Scientist: The target is photoactive yellow protein: MIVIDACELPDFDAPRLAMAIEALPSEAVDTLPFGAIRLGDDGKVEYYSAAERHLSGSGDHDRIGLDFFSQIAPCMDNADFRGRVERARASGKLDLEFSHVGDFEDRDRELTVRIQSASTGGYWIFMRRD

The starting antibody Fv, numbered sequentially along each chain, is: VH: QVQLQESGPGLVKPSETLSLTCTVSGFSVSNKLLHWVRQAPGKGLEWLGVIWLGGVLDYNTPFTSRLTISVDTSKNQFSLKLSSVTAADTAVYYCARSIGTALAHWGQGTLVTVSS VL: EIVLTQSPDFQSVTPKEKVTITCRASQSVSHFLHWYQQKPDQSPKLLIKHASTLESGIPSRFSGSGSGTDFTLTINSLEAEDAATYYCQQNKRSPTTFGQGTKLEIK

In silico complex, binder last:
């Protein structure tokens, strides 16, 4: 296991967070104080960080290949969350930040969400619980 | 102490542009989902569109060519413009804010009549 | 577009009766179905969010149930002040849509 100095980890507020995250080994991404999920163009999970599993209360590595909105986060499969993502994807490049009310098992929990294009052609979802 | 208040002309001539402003107190319009809904006399509710600081998220399909929604964070307001109006656009217009996809806060509504 | 069909369109009711209003969606809206009350000459008021969660300040005689395509609003012991038009609304898919409304009148 590689131990990464916390001072070298990107902040949630980093302007090009997706690019910074992609430069890290996955072990470092798994230690972030916020969740990180990468989706392909087809909406299927390509990466699901251990930090997100811990923060969301799930602890399963079997999420790769699942459809994110229908199989993992149906609470975000609505016109507000998914709608903002799909509108921005239609414009060609994702760089979004918004507050969202509704976390998996806590429908009243406020999240700060960032979504940025991934180098693989899909996109990253970053979630900070405040 | 949340309040949304619609304002604008109550009478608009056919073919002109209907223009309304929603003045908000009790929350900042920044990072909120802000809606316009209307109700023709004696009819049901009709959703018009929604905006947030990142831009218009969507307009209802019949209105996409005529409707503009905008936000002014410095005045804590958001606005509606509906062009080329006809008598069919006579309605009470409501501004509203959604939380968790539900329309939690509504203005009192303002009647706009389209008539020669 | 998701069409919401309410039933009944109109009902004349006696105080203390149990009233049931249904809302059927043309395709699944999961739990993104909300209920509103609109009294004459007033703006709509949120009653129930996410199919079954009672909004703060709403009397406990109101309840909601259902998921997917079939939803119910129940008023367990109707009071005279509940005379109003009730609307369901979905925000699963844009455009958000409302049911046509159910008008309750007191006898």
């Amino acid at each position: 296991m590689i131990v990464i100095d916390a001072c070298e980890l990107p902040d949630f507020d980093a302007p090009r967070l997706a690019m910074a995250i992609e430069a890290l080994p996955s072990e470092a991404v798994d230690t972030l104080p916020f969740g990180a999920i990468r989706l392909g163009d087809d909406g299927k999970v390509e990466y699901y960080s251990a930090a997100e599993r811990h923060l969301s209360g799930s602890g399963d590595h079997d999420r790769i290949g699942l459809d994110f909105f229908s199989q993992i986060a149906p609470c975000m499969d609505n016109a507000d969350f998914r709608g903002r993502v799909e509108r921005a994807r239609a414009s060609g490049k994702l760089d979004l930040e918004f507050s969202h009310v509704g976390d998996f098992e806590d429908r009243d929990r406020e999240l700060t969400v960032r979504i940025q294009s991934a180098s693989t052609g899909g996109y990253w979802i970053f979630m900070r619980r405040d | 102490q949340v309040q949304l208040q619609e304002s604008g002309p109550g009478l608009v001539k056919p073919s002109e542009t209907l223009s309304l402003t929603c003045t908000v107190s009790g929350f900042s319009v920044s990072n909120k989902l802000l809606h316009w809904v209307r109700q023709a006399p004696g009819k049901g509710l009709e959703w018009l569109g929604v905006i947030w600081l990142g831009g218009v998220l969507d307009y209802n399909t019949p209105f996409t060519s005529r409707l503009t929604i905008s936000v002014d964070t410095s005045k804590n307001q958001f606005s509606l413009k509906l062009s080329s109006v006809t008598a069919a656009d006579t309605a009470v217009y409501y501004c509203a804010r959604s939380i968790g996809t539900a329309l939690a806060h509504w203005g009192q509504g303002t009647l706009v009549t389209v008539s020669s | 577009e998701i069409v919401l069909t309410q039933s009944p369109d109109f009902q004349s009711v006696t105080p203390k009766e149990k009233v049931t209003i249904t809302c059927r969606a043309s395709q699944s809206v999961s739990h993104f179905l909300h209920w509103y009350q609109q009294k004459p000459d007033q703006s709509p008021k949120l009653l129930i969010k996410h199919a079954s969660t009672l909004e703060s300040g709403i009397p406990s005689r109101f309840s909601g149930s259902g998921s997917g395509t079939d939803f119910t609003l129940t008023i367990n012991s109707l009071e005279a002040e509940d005379a109003a038009t009730y609307y369901c609304q979905q925000n699963k898919r844009s455009p958000t849509t409302f049911g046509q409304g159910t008008k309750l009148e007191i006898k």

Colleague: All structures and binding effects here are predicted from modelled interfaces, not measured.

Scientist: How does the light H31Y candidate bind compared with the start?

Colleague: It is predicted to bind more tightly. Histidine at this CDR-L1 position only grazes target R107, whereas tyrosine rests against it, probably thanks to its longer reach. Heavy W52 also gains contact with target L96, and heavy L57 with target G83. This candidate becomes the baseline.

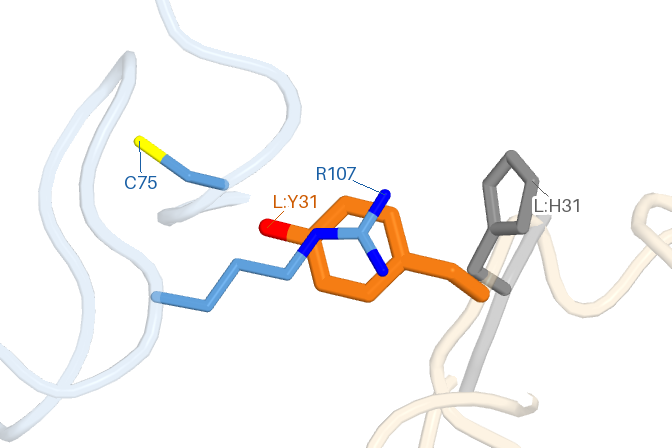
Light H31Y beside target C75 and R107, with the old side chain gray, the new one orange and target residues blue. Each close-up shows one of several predicted models, with close polar atoms joined by dashes; the text counts only contacts that most of the models share.

Scientist: Is binding impaired by heavy T101I?

Colleague: Yes, severely, in the prediction. In CDR-H3, threonine lies against target N78 and D80, with a backbone hydrogen bond to D80. Isoleucine yields no reliable pose, so I can only infer that a larger, oily side chain fits this polar spot poorly. Threonine stays.

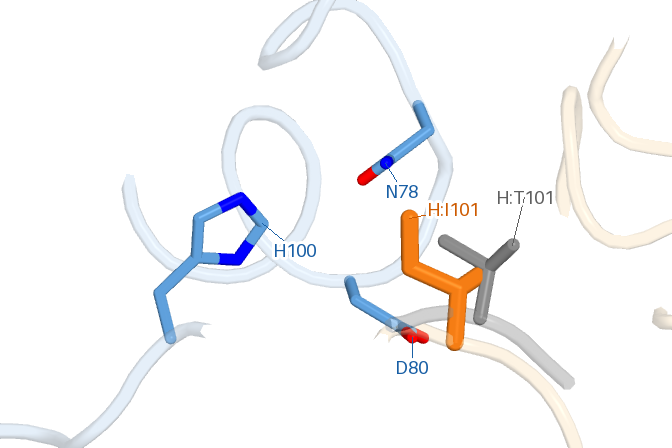
Heavy T101I with target N78, D80 and H100.

Scientist: How would heavy L33H change engagement with the target?

Colleague: It greatly weakens predicted engagement, so the baseline stands. The CDR-H1 leucine touches target D80 and R84, while the histidine candidate cannot be placed with confidence. Its rigid ring may sit awkwardly against that charged pair.

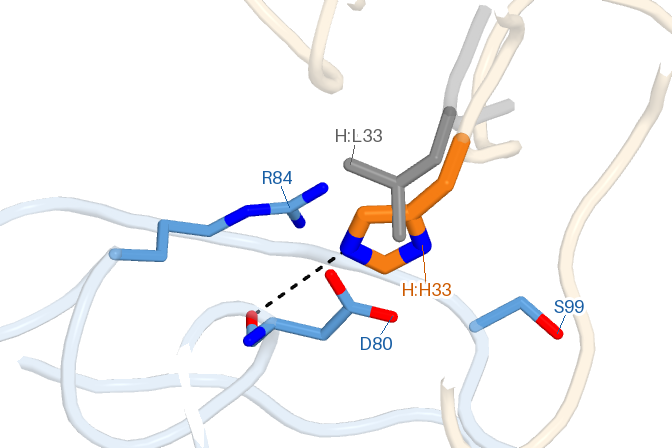
Heavy L33H with target D80, R84 and S99.

Scientist: Describe how light F32L binds compared with the baseline.

Colleague: It is expected to bind far more weakly and is set aside. This CDR-L1 phenylalanine covers target loop residues C75 and N78, and with leucine no dependable pose emerges. Leucine is also hydrophobic, which suggests the ring's broad, flat shape matters.

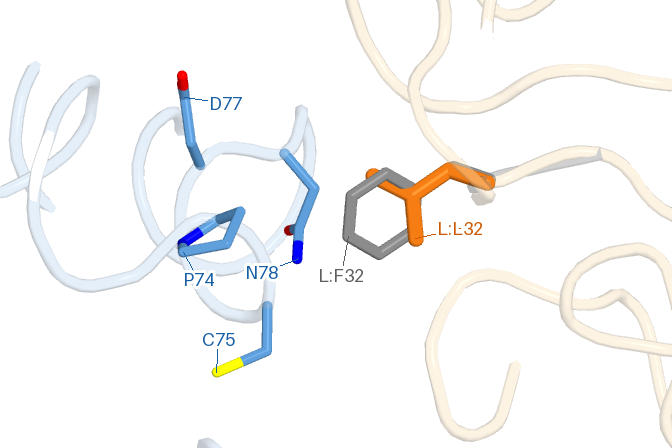
Light F32L with target P74, C75, D77 and N78.

Scientist: Does light R93T impair binding?

Colleague: No, predicted binding is roughly preserved. The CDR-L3 arginine forms a salt bridge with target D77 but sits near the positive target R82. Threonine merely brushes target A79, and heavy L57 loses contact with target R87. Removing an attraction and a repulsion together may even out. The baseline keeps arginine.

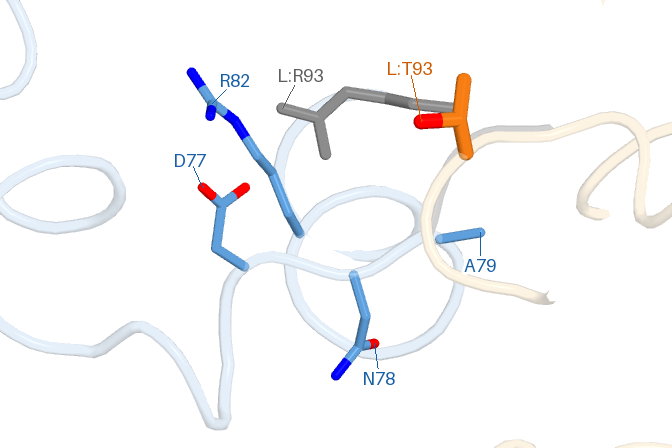
Light R93T with target D77, N78, A79 and R82.

Scientist: What would light R93K do to engagement?

Colleague: It leaves modelled engagement about the same, and the baseline is unchanged. Lysine keeps the charge, yet loses both the bridge to target D77 and the closeness to target R82, only skimming target A79. Arginine's net contribution again seems small.

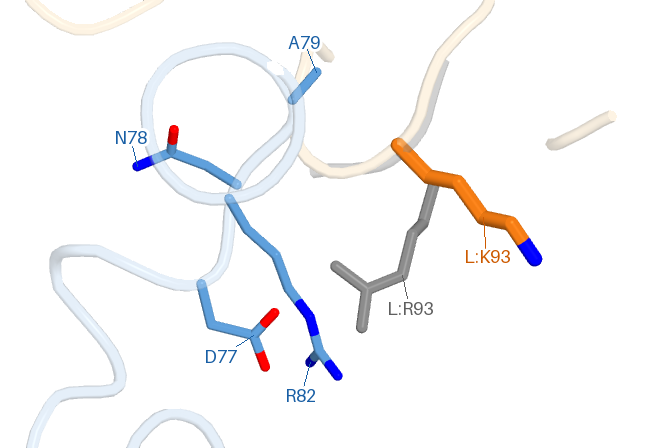
Light R93K with target D77, N78, A79 and R82.

Scientist: How does the light F32N candidate compare with the baseline?

Colleague: Its predicted binding is much weaker. Phenylalanine's packing against target C75 and N78 gives way to an uncertain pose. A small polar amide presumably cannot replace the aromatic surface, and the edit is dropped.

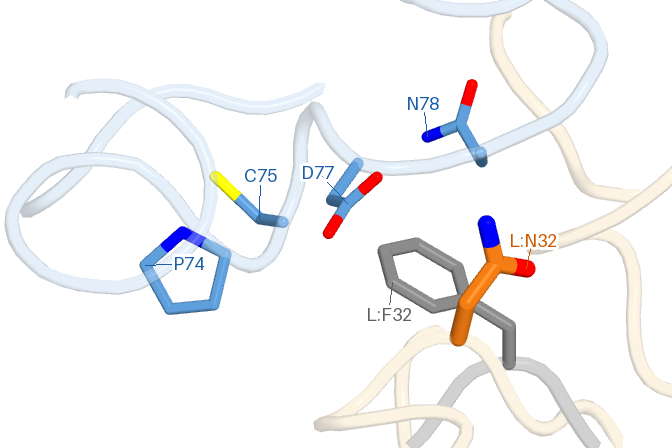
Light F32N with target P74, C75, D77 and N78.

Scientist: Does binding suffer with heavy L57M?

Colleague: Yes, computed binding falls sharply. In this baseline, the CDR-H2 leucine leans on target helix residues G83, R84 and R87, while methionine makes no consistent contact. Its more flexible side chain may settle less readily there. Leucine is retained.

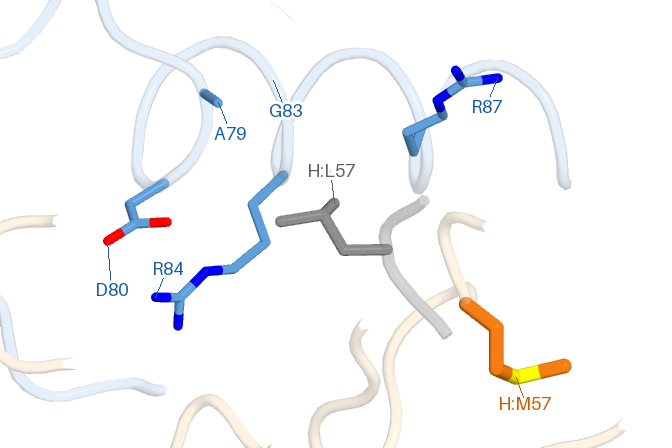
Heavy L57M with target A79, D80, G83, R84 and R87.

Scientist: How would heavy L33D alter engagement?

Colleague: It strengthens predicted engagement. Where leucine simply touches target D80 and R84, aspartate forms a salt bridge with R84, which plausibly outweighs the like charge of nearby D80. CDR-H2 contacts shift too: heavy W52 trades target L96 and F98 for G83 and R87, heavy V56 gains target R87, and heavy L57 loses target G83. The baseline now carries light H31Y and heavy L33D.

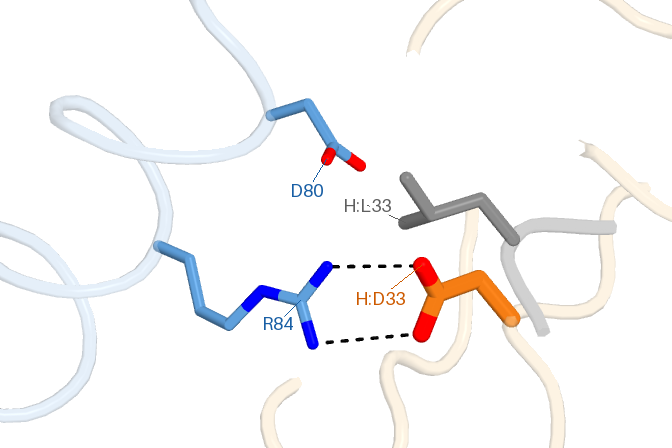
Heavy L33D with target D80 and R84.

Scientist: Describe how heavy L57W binds relative to that baseline.

Colleague: It is predicted to bind about equally and is not kept. Leucine by now hardly reaches target R87. Tryptophan makes a backbone hydrogen bond with that residue, and heavy D58 gains contact with it too. However, heavy W52 loses target G83 and R87, and heavy T101 loses its packing against target D80, so gains and losses may cancel.

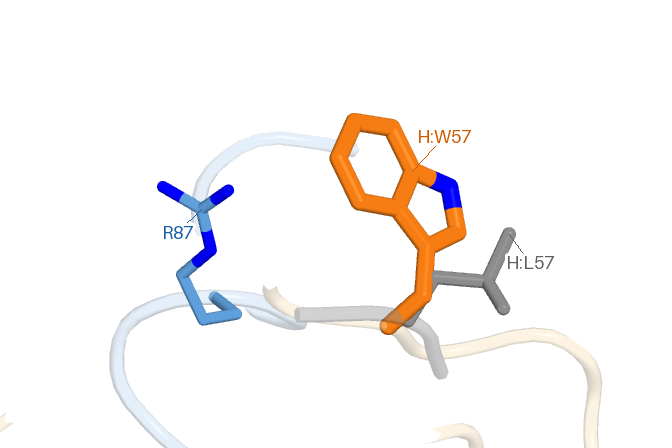
Heavy L57W with target R87.

Scientist: Is binding impaired by heavy T101G?

Colleague: Not at all; the prediction is that it's enhanced. Threonine sits against target N78 and D80, whereas glycine scarcely meets D80, so the local contacts don't explain the gain. Losing the side chain may let other loops settle closer: heavy L53 gains a backbone hydrogen bond to target R84, heavy V56 meets that same arginine, and heavy W52 gains target A79 while losing R87. This edit joins the baseline.

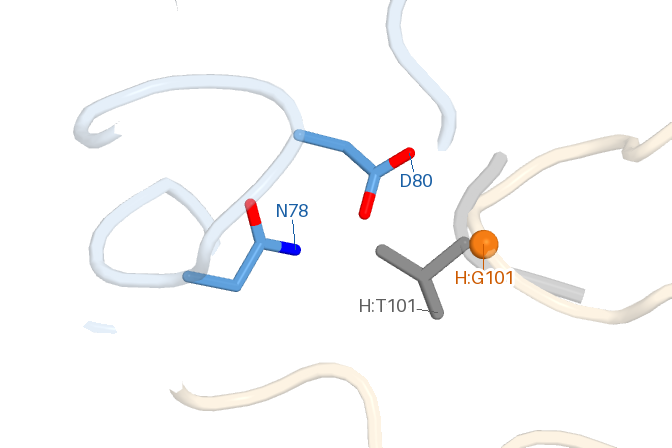
Heavy T101G with target N78 and D80.

Scientist: How would light F32K change engagement?

Colleague: It weakens modelled engagement drastically, so phenylalanine stays. The ring still lies against target C75 and N78 in the baseline, but lysine gives no trustworthy pose. Like leucine and asparagine, it lacks the flat face this patch seems to prefer.

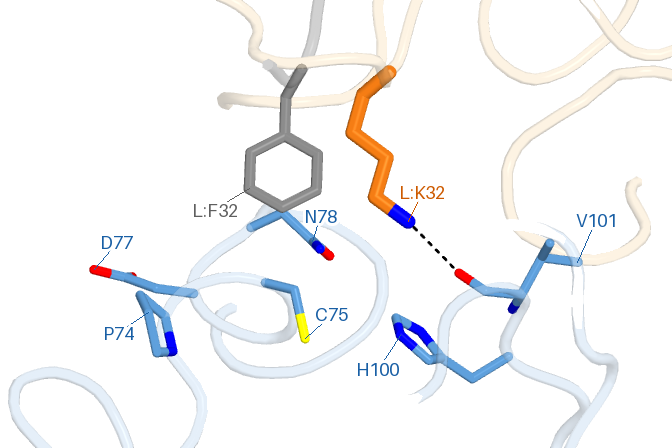
Light F32K with target P74, C75, D77, N78, H100 and V101.

Scientist: How does the heavy G54L candidate bind next to the baseline?

Colleague: Far more weakly, by prediction, and it is not carried forward. This CDR-H2 glycine has no stable target contact, and leucine only grazes target D95 and L96. Meanwhile heavy W52 loses its hydrogen bond to target D80, and heavy L53 loses both its backbone hydrogen bond to target R84 and its packing against target F98. Glycine probably permits a loop shape that positions its neighbours.

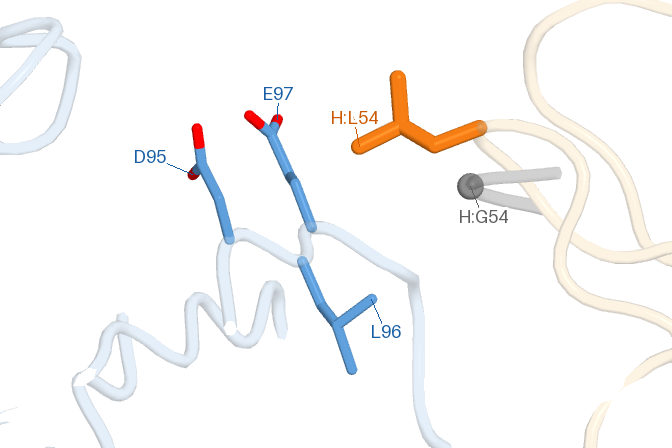
Heavy G54L with target D95, L96 and E97.

Scientist: Does heavy V56Y impair binding?

Colleague: Yes, it is predicted to, so valine remains. In CDR-H2, valine nestles against target R84, R87 and A88; tyrosine keeps A88 and reaches target L96. Heavy W52 gains target R87, and light H50 gains a hydrogen bond to the backbone of target R107. But heavy W52 loses its packing against target A79 and D80 and its hydrogen bond to D80, suggesting that the extra bulk displaces the loop.

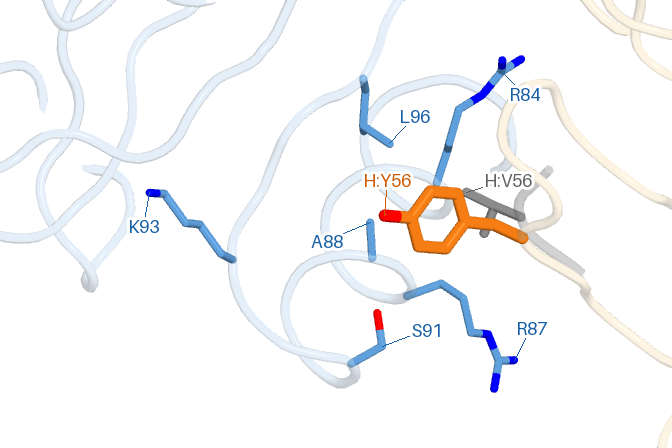
Heavy V56Y with target R84, R87, A88, S91, K93 and L96.

Scientist: Which candidate is best overall?

Colleague: The one combining light H31Y, heavy L33D and heavy T101G. Its predicted binding is far better than the start's, with moderate confidence in the modelled interface.

Its sequence is: VH: QVQLQESGPGLVKPSETLSLTCTVSGFSVSNKDLHWVRQAPGKGLEWLGVIWLGGVLDYNTPFTSRLTISVDTSKNQFSLKLSSVTAADTAVYYCARSIGGALAHWGQGTLVTVSS VL: EIVLTQSPDFQSVTPKEKVTITCRASQSVSYFLHWYQQKPDQSPKLLIKHASTLESGIPSRFSGSGSGTDFTLTINSLEAEDAATYYCQQNKRSPTTFGQGTKLEIK

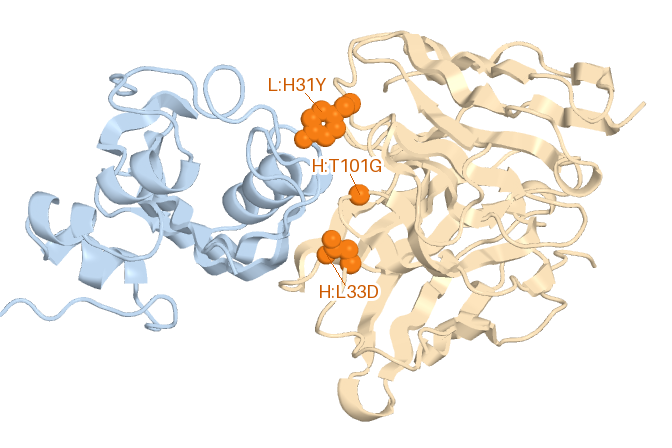
The whole final complex, with the target pale blue, the binder pale orange and side chains that differ from the start as orange spheres.

Scientist: What does this target want from a binder?

Colleague: On the light chain, the predictions favor aromatic rings: Y31 against target R107, and F32 against target C75 and N78. Light N91 and K92, never varied here, hydrogen-bond to the backbone of target A79, with K92 also forming a salt bridge to target D77. Light position 93 tolerates threonine or lysine.

On the heavy chain, they favor an acidic D33 facing target R84, a compact V56 against the helix, and glycine at 54 and 101. Heavy W52 and L53 add packing and hydrogen bonds, and heavy D58 pairs with target R87, though no edit tests those three directly.

The predictions argue against leucine, asparagine or lysine at light 32, histidine at heavy 33, and bulky replacements at heavy 54, 56 or 101. They also disfavor methionine at heavy 57, at least while leucine there rests on the target helix.